The binder covered a mostly helical surface of bacterial ribosome hibernation promoting factor, where two tyrosines, a proline, a leucine and an alanine formed a largely nonpolar patch among charged side chains.

Target sequence: MNLNISGHHVEVTLPLREYVLAKLKRVERHFDHLISAEVILSVDKLQQKAEATVHASGANLHAEAINGDMYAAIDLLMDKLDQQTRKHKEKLRNHHHKDAIKRMSLQ

Starting minibinder sequence: ETLEELRERVAKVAAFVRDTKDKKEGERLTDELIARLKKYDPERKEVYGAFREHIKKFIREGKFDSAVSLLEVLVN

Predicted structure:
């Protein structure tokens, strides 16, 4: 996986870089193949903002989170990405549609 | 001390913080854990120091889920 971490008006220290990498590995477990991730850390009106664009086989994910602490913002960001990966997995599972699960009233 | 023993210590400290929400003891156990990690891998002492301060900050603020999240990435 290609990972790019950048900062806008905030220094991307080694601890922040390692935290992003560690948390993103949890999201990676839900994909067969992650291609790339771009993470941008920034300050917005005294709030810490973390945003990510993740490209994977069959999916493109984008999320952002804001918090008063950058580590908390990264945690919230990764939770949102994790939720999106679960939704994507559910969609792929539901595409086993040829056997017609009888839930047609919900479609 | 082996990496596996350190992983076990991390898991125990994280479980303690999650389950008890004891701020004073959670901070003490974090300090002890980080000191052991600095001894194990001195090249990462700056990273461990930063994590210690943020873990303790989250504990003091009652943000136990955030503290546990930081604890759980220390050795993984």
């Amino acid at each position: 996986m290609n990972l790019n971490i950048s900062g806008h008006h905030v220094e991307v220290t080694l601890p922040l870089r390692e935290y992003v990498l560690a948390k993103l590995k949890r999201v990676e477990r839900h994909f067969d193949h992650l291609i790339s991730a771009e993470v941008i850390l920034s300050v917005d009106k005294l709030q810490q903002k973390a945003e990510a664009t993740v490209h994977a086989s069959g999916a493109n994910l984008h999320a952002e989170a804001i918090n008063g602490d950058m580590y908390a913002a990264i945690d919230l960001l990764m939770d949102k990405l994790d939720q999106q990966t679960r939704k994507h997995k559910e969609k792929l599972r539901n595409h086993h549609h040829k056997d017609a699960i009888k839930r047609m009233s919900l479609q | 001390e082996t990496l596996e023993e350190l992983r076990e210590r991390v898991a125990k400290v994280a479980a303690f913080v999650r389950d008890t929400k004891d701020k004073k003891e959670g901070e003490r156990l974090t300090d002890e854990l980080i000191a052991r990690l600095k001894k194990y891998d001195p090249e990462r002492k700056e990273v461990y120091g930063a994590f210690r301060e943020h873990i303790k900050k989250f504990i003091r603020e009652g943000k136990f889920d955030s503290a546990v999240s930081l604890l759980e990435v220390l050795v993984n």

All structures and binding changes described here were predicted by computation, and none was observed in an experiment.

The binder's third helix lay against target Leu14, Pro15, Glu18, Tyr19, Asp69 and Tyr71, while its fourth met target Tyr19, Ala22, Lys23, Tyr71 and Asp75. Binder Arg44, in a loop, paired with target Glu18. Each step made one substitution in the current lead, meaning the best design so far, which at first was the starting sequence.

Following Ser69Gln, the complex was predicted to be less stable. The serine, on the binder's fourth helix, had hydrogen-bonded to target Tyr19, Lys23 and Asp75. The variant could not be placed reliably, but the longer glutamine may have overshot partners that a short hydroxyl group suited.

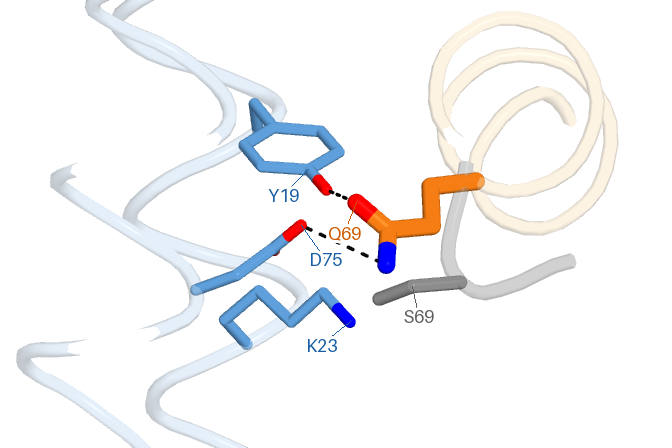
Binder Ser69Gln, with the old side chain in gray, the new one in orange, and target Tyr19, Lys23 and Asp75 in blue. Here and below, any dashes link polar atoms that lie close in one sampled model; the text counts only contacts that most of the models share.

When edited by Glu46Tyr, the binder was expected to hold the target less strongly. This third-helix glutamate had made no lasting contact with the target, and the variant's binding geometry was uncertain, so the contacts did not explain the loss.

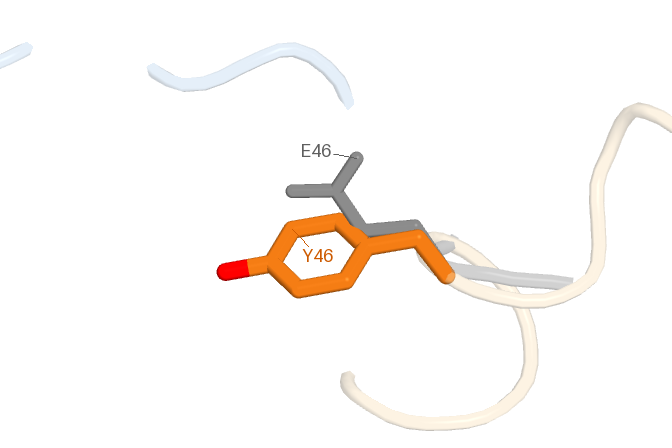
Binder Glu46Tyr laid onto the earlier pose, with no target residue near enough to draw.

With Phe51Met, predicted affinity decreased. The phenylalanine, on the third helix, had rested against target Pro15 and Tyr19. No dependable arrangement emerged for methionine, which is also nonpolar but flexible, and probably could not replace a broad, flat face against those two rings.

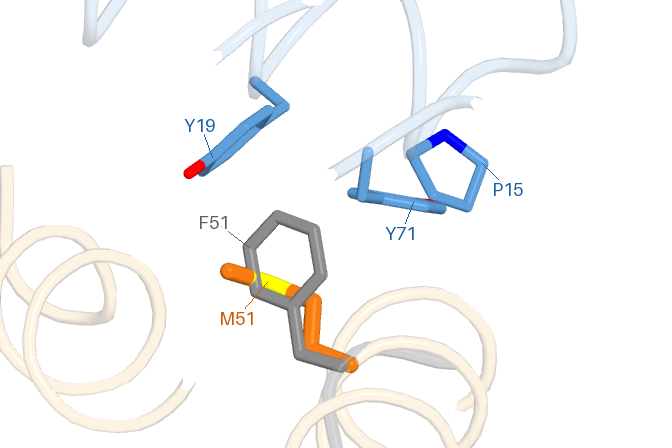
Binder Phe51Met overlaid on the earlier pose, beside target Pro15, Tyr19 and Tyr71.

Binding was next computed for Leu70Tyr, and the result was a loss relative to the current lead. From the fourth helix, the leucine had touched both target Tyr19 and Tyr71. The variant's placement was unresolved, though a larger, hydroxyl-tipped ring could have crowded that spot.

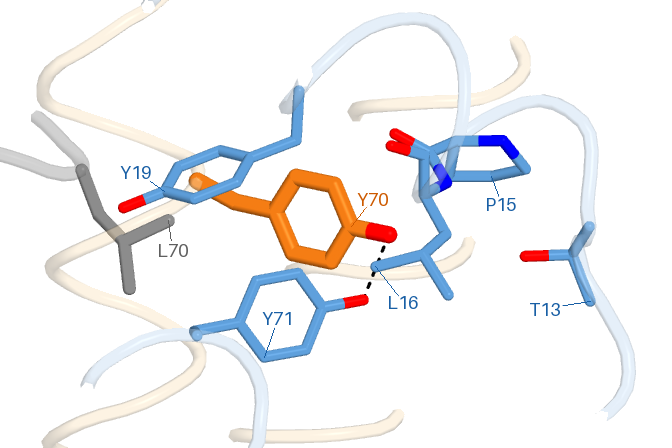
Binder Leu70Tyr among target Thr13, Pro15, Leu16, Tyr19 and Tyr71.

Once the binder acquired His54Ile, the modelled complex was less stable. The third-helix histidine had leaned on target Tyr71. Without a trustworthy structure for the variant, one inference was that branched isoleucine matched the tyrosine less well than a flat, polar ring did.

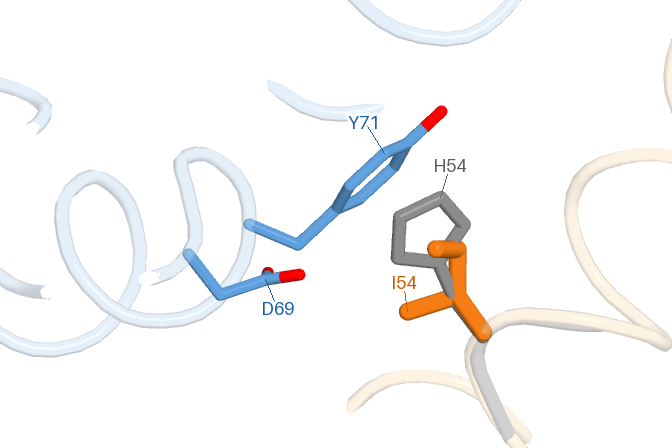
Binder His54Ile superposed on the earlier pose, near target Asp69 and Tyr71.

The effect of Glu46Arg was to lower predicted affinity. The glutamate had no regular partner on the target, and the variant had no clear binding mode. Since tyrosine had also lost ground here, the negative charge may have helped indirectly, but no contact showed how.

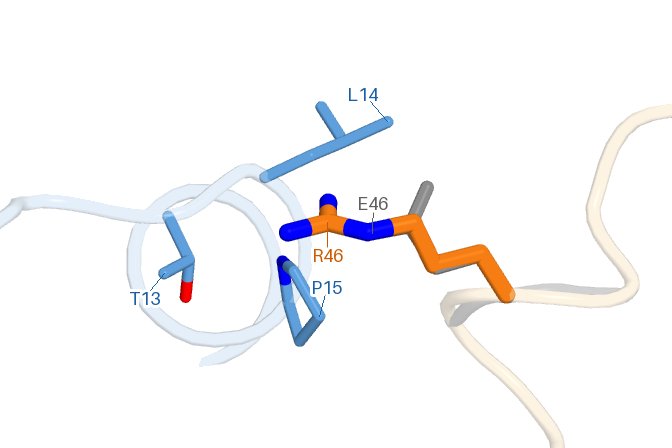
Binder Glu46Arg laid onto the earlier pose, near target Thr13, Leu14 and Pro15.

After Val47Ala, the computed stability of the complex fell. The valine, on the third helix, had nestled against target Leu14 and Glu18. The variant's contacts could not be established, but removing two methyl groups plausibly left this part of the patch poorly covered.

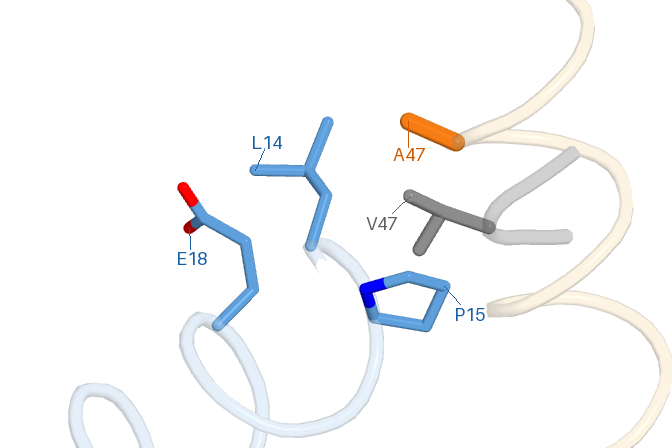
Binder Val47Ala with target Leu14, Pro15 and Glu18.

Carrying Val73Ala, the binder was predicted to bind less strongly. This fourth-helix valine had covered target Tyr19 and Ala22. Alanine was probably too short to do the same, although the variant's position on the target was too doubtful to confirm it.

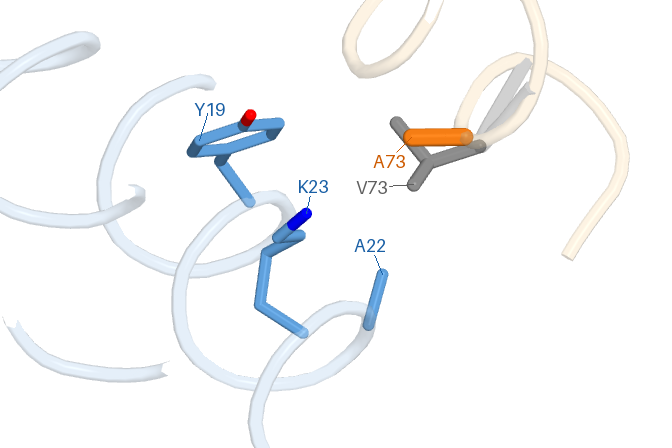
Binder Val73Ala overlaid on the earlier pose, facing target Tyr19, Ala22 and Lys23.

In the case of Lys57Glu, affinity was expected to decrease. The third-helix lysine had formed a salt bridge with target Asp69. No reliable complex was obtained, but reversing the charge would presumably have turned that attraction into repulsion between two carboxylates.

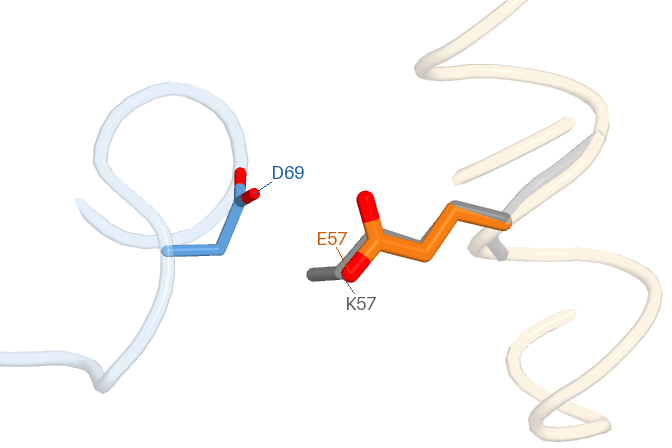
Binder Lys57Glu superposed on the earlier pose, beside target Asp69.

The Ser69Pro step gave a loss in predicted binding against the current lead, still the starting design. Proline lacks the hydroxyl that serine had offered to target Tyr19, Lys23 and Asp75, and it can distort a helix. Either might have mattered, but the variant's fit remained undefined.

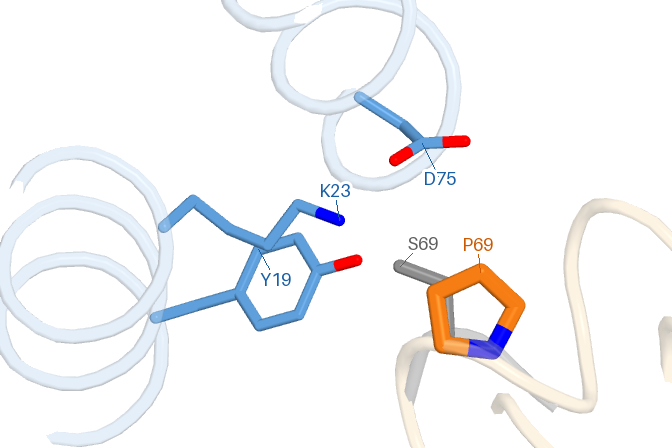
Binder Ser69Pro laid onto the earlier pose, with target Tyr19, Lys23 and Asp75.

Once the binder acquired Tyr48Phe, the complex was predicted to be far more stable, and this variant became the current lead. Neither ring at this third-helix position made sustained contact with the target. Elsewhere, binder His54 gained packing against target Asp69, while binder Ser69 lost its hydrogen bond to target Asp75. These shifts did not readily account for so large a gain. Removing the hydroxyl may have let the ring sit better within the binder, adjusting how its helices met the target.

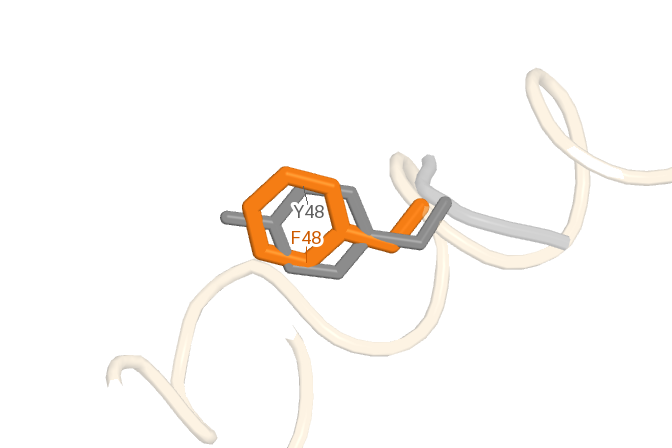
Binder Tyr48Phe, with no target residue close enough to be shown.

What His54Lys did to the Phe48 design was to lower its predicted affinity sharply. The histidine had hydrogen-bonded to target Asp69 and packed against both it and target Tyr71. Lysine kept contact with the tyrosine and formed a salt bridge with the aspartate, but binder Lys57 lost its own bridge to that residue. The binder seemed to have traded one ion pair for another while giving up the fit of the ring.

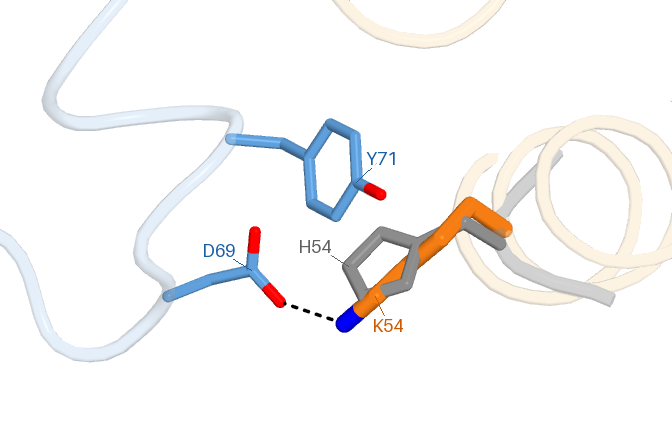
Binder His54Lys beside target Asp69 and Tyr71.

Following Leu70Tyr, now alongside Phe48, the modelled complex was far less stable. Leucine had again lain against target Tyr19 and Tyr71, and again the variant found no convincing placement. A loss in both backgrounds suggested that this site preferred the smaller, aliphatic side chain.

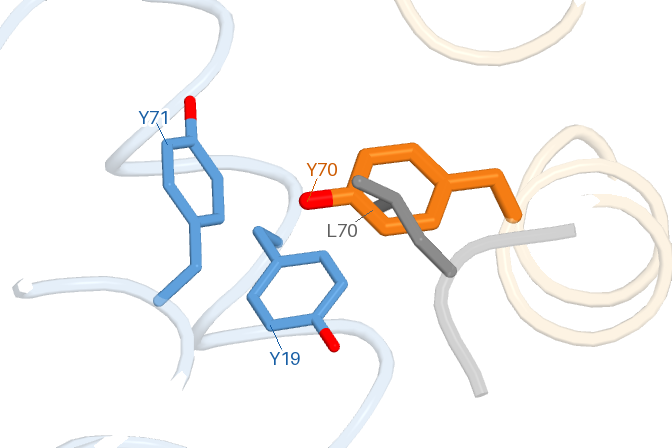
Binder Leu70Tyr with target Tyr19 and Tyr71.

When edited by Asn76Glu, the binder was expected to bind less strongly. The asparagine, in the loop at the binder's C-terminus, had only grazed target Ala22 and Lys25, whereas glutamate formed a salt bridge with target Arg26. That new contact did not explain a loss; perhaps holding a long, flexible side chain in place cost more than the bridge returned.

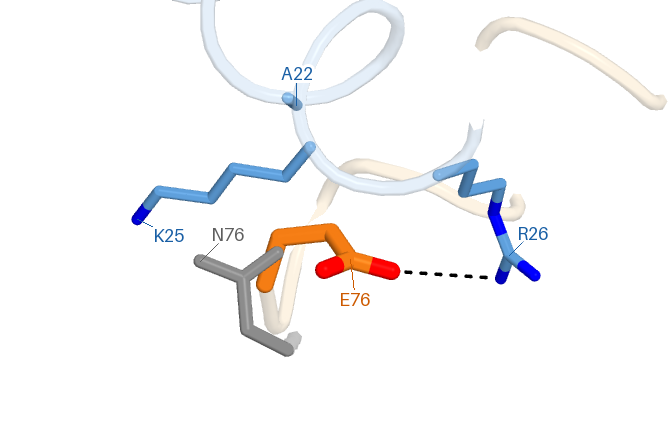
Binder Asn76Glu near target Ala22, Lys25 and Arg26.

With Phe51Leu, predicted affinity dropped steeply. In the current lead the phenylalanine had contacted target Pro15, Tyr19 and Tyr71, and the leucine variant could not be positioned with any certainty. Taken with methionine, this implied that the site needed the size or shape of the aromatic ring as well as its nonpolar character.

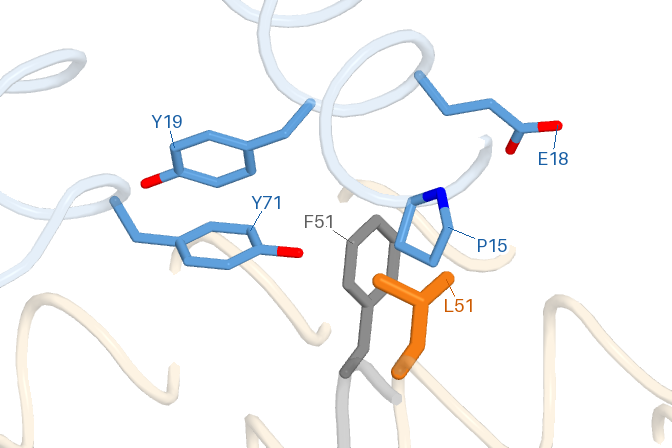
Binder Phe51Leu among target Pro15, Glu18, Tyr19 and Tyr71.

Binding was computed for Asn76Tyr, and the result was a large loss relative to the current lead. Where asparagine had brushed target Ala22 and Lys25, tyrosine settled against that lysine, while binder His54 lost its packing against target Asp69. Accommodating the bulky ring may have disturbed a more valuable part of the interface.

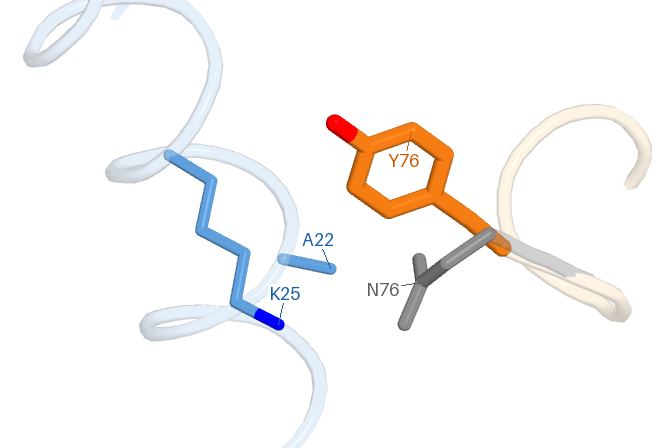
Binder Asn76Tyr beside target Ala22 and Lys25.

When the Phe48 design took on Val73Ala, the complex was predicted to be much less stable. Valine had still covered target Tyr19 and Ala22, and the shortened variant again lacked a well-defined bound structure. The repeat supported the inference that valine's bulk was needed to fill this space.

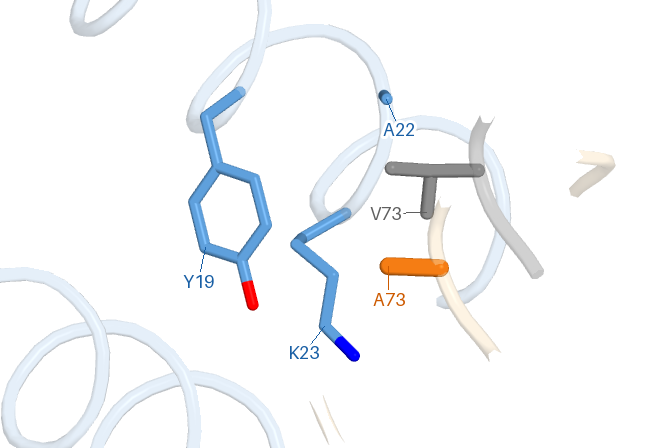
Binder Val73Ala facing target Tyr19, Ala22 and Lys23.

The effect of Asn76Asp was to raise predicted affinity, and the substitution joined Phe48 in the current lead. Asparagine's faint contacts with target Ala22 and Lys25 gave way to a salt bridge with target Arg26. Glutamate had made that bridge too, so charge alone was not the explanation. Aspartate, one methylene shorter and close to asparagine in shape, may have reached the arginine with less strain or less loss of freedom.

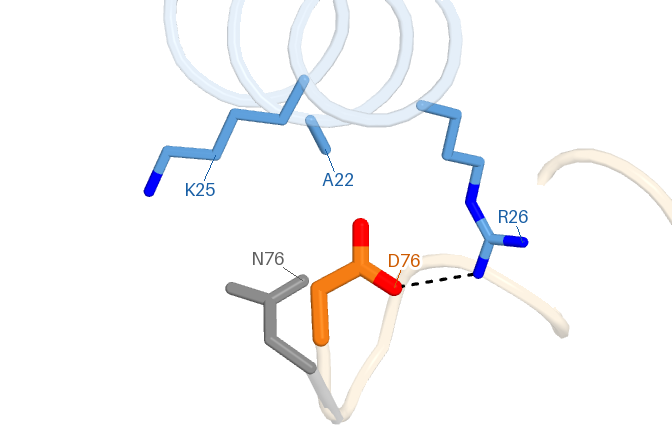
Binder Asn76Asp near target Ala22, Lys25 and Arg26.

Following Asp76Leu, the computed stability of the complex fell greatly. The salt bridge with target Arg26 shrank to a glancing contact. Binder Ser69 gained hydrogen bonds to target Tyr19 and Lys23, but binder His54 lost both its hydrogen bond and its packing with target Asp69. As with tyrosine, a bulky uncharged terminal residue appeared to unsettle contacts elsewhere.

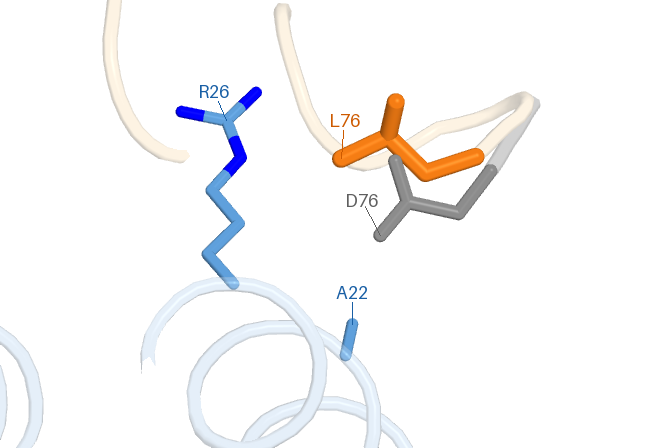
Binder Asp76Leu with target Ala22 and Arg26.

The best design overall carried Tyr48Phe and Asn76Asp, and it was predicted to bind far better than the starting design, with a confidently modelled interface.

Its sequence was: ETLEELRERVAKVAAFVRDTKDKKEGERLTDELIARLKKYDPERKEVFGAFREHIKKFIREGKFDSAVSLLEVLVD

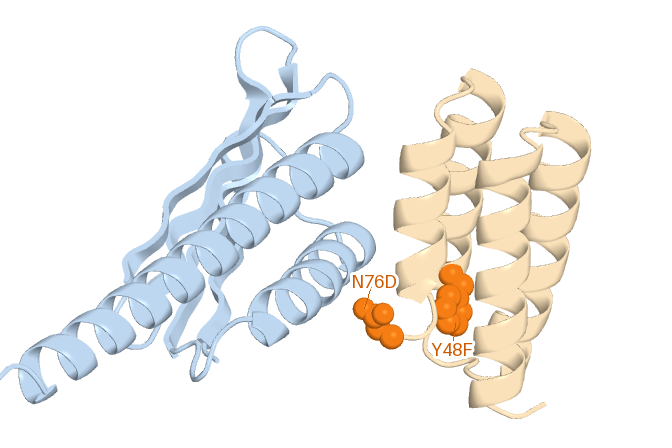
The whole final complex, with the target in pale blue, the binder in pale orange, and the side chains changed by Tyr48Phe and Asn76Asp as orange spheres.

The predictions favored a closely fitted nonpolar centre. In the final complex, binder Phe51 met target Pro15 and Tyr71, binder Leu70 met target Tyr19 and Tyr71, binder Val47 covered target Leu14 and Glu18, and binder Val73 covered target Tyr19 and Ala22. The preferred side chains were an aromatic ring at 51, a medium aliphatic one at 70, and valine over alanine at 47 and 73. Binder Ala50 and Phe58 added packing but were never varied. Away from direct contact, phenylalanine was strongly preferred to tyrosine at binder position 48.

Around that centre, the predictions favored polar side chains of matching charge and length: binder His54 and Lys57 at target Asp69, and the short acidic binder Asp76 at target Arg26. That arginine also made a backbone hydrogen bond with binder Glu72, which, like binder Arg44 at target Glu18, went untested. Binder Ser69 and Glu46 fared better than their replacements, although neither held a steady target contact in the final complex. The changes to avoid, by these predictions, were trimming the valines, replacing the rings at 51 or 54, enlarging 70 to tyrosine, reversing the charge at 57, and putting a longer or bulkier side chain at 76, even one that made a new contact.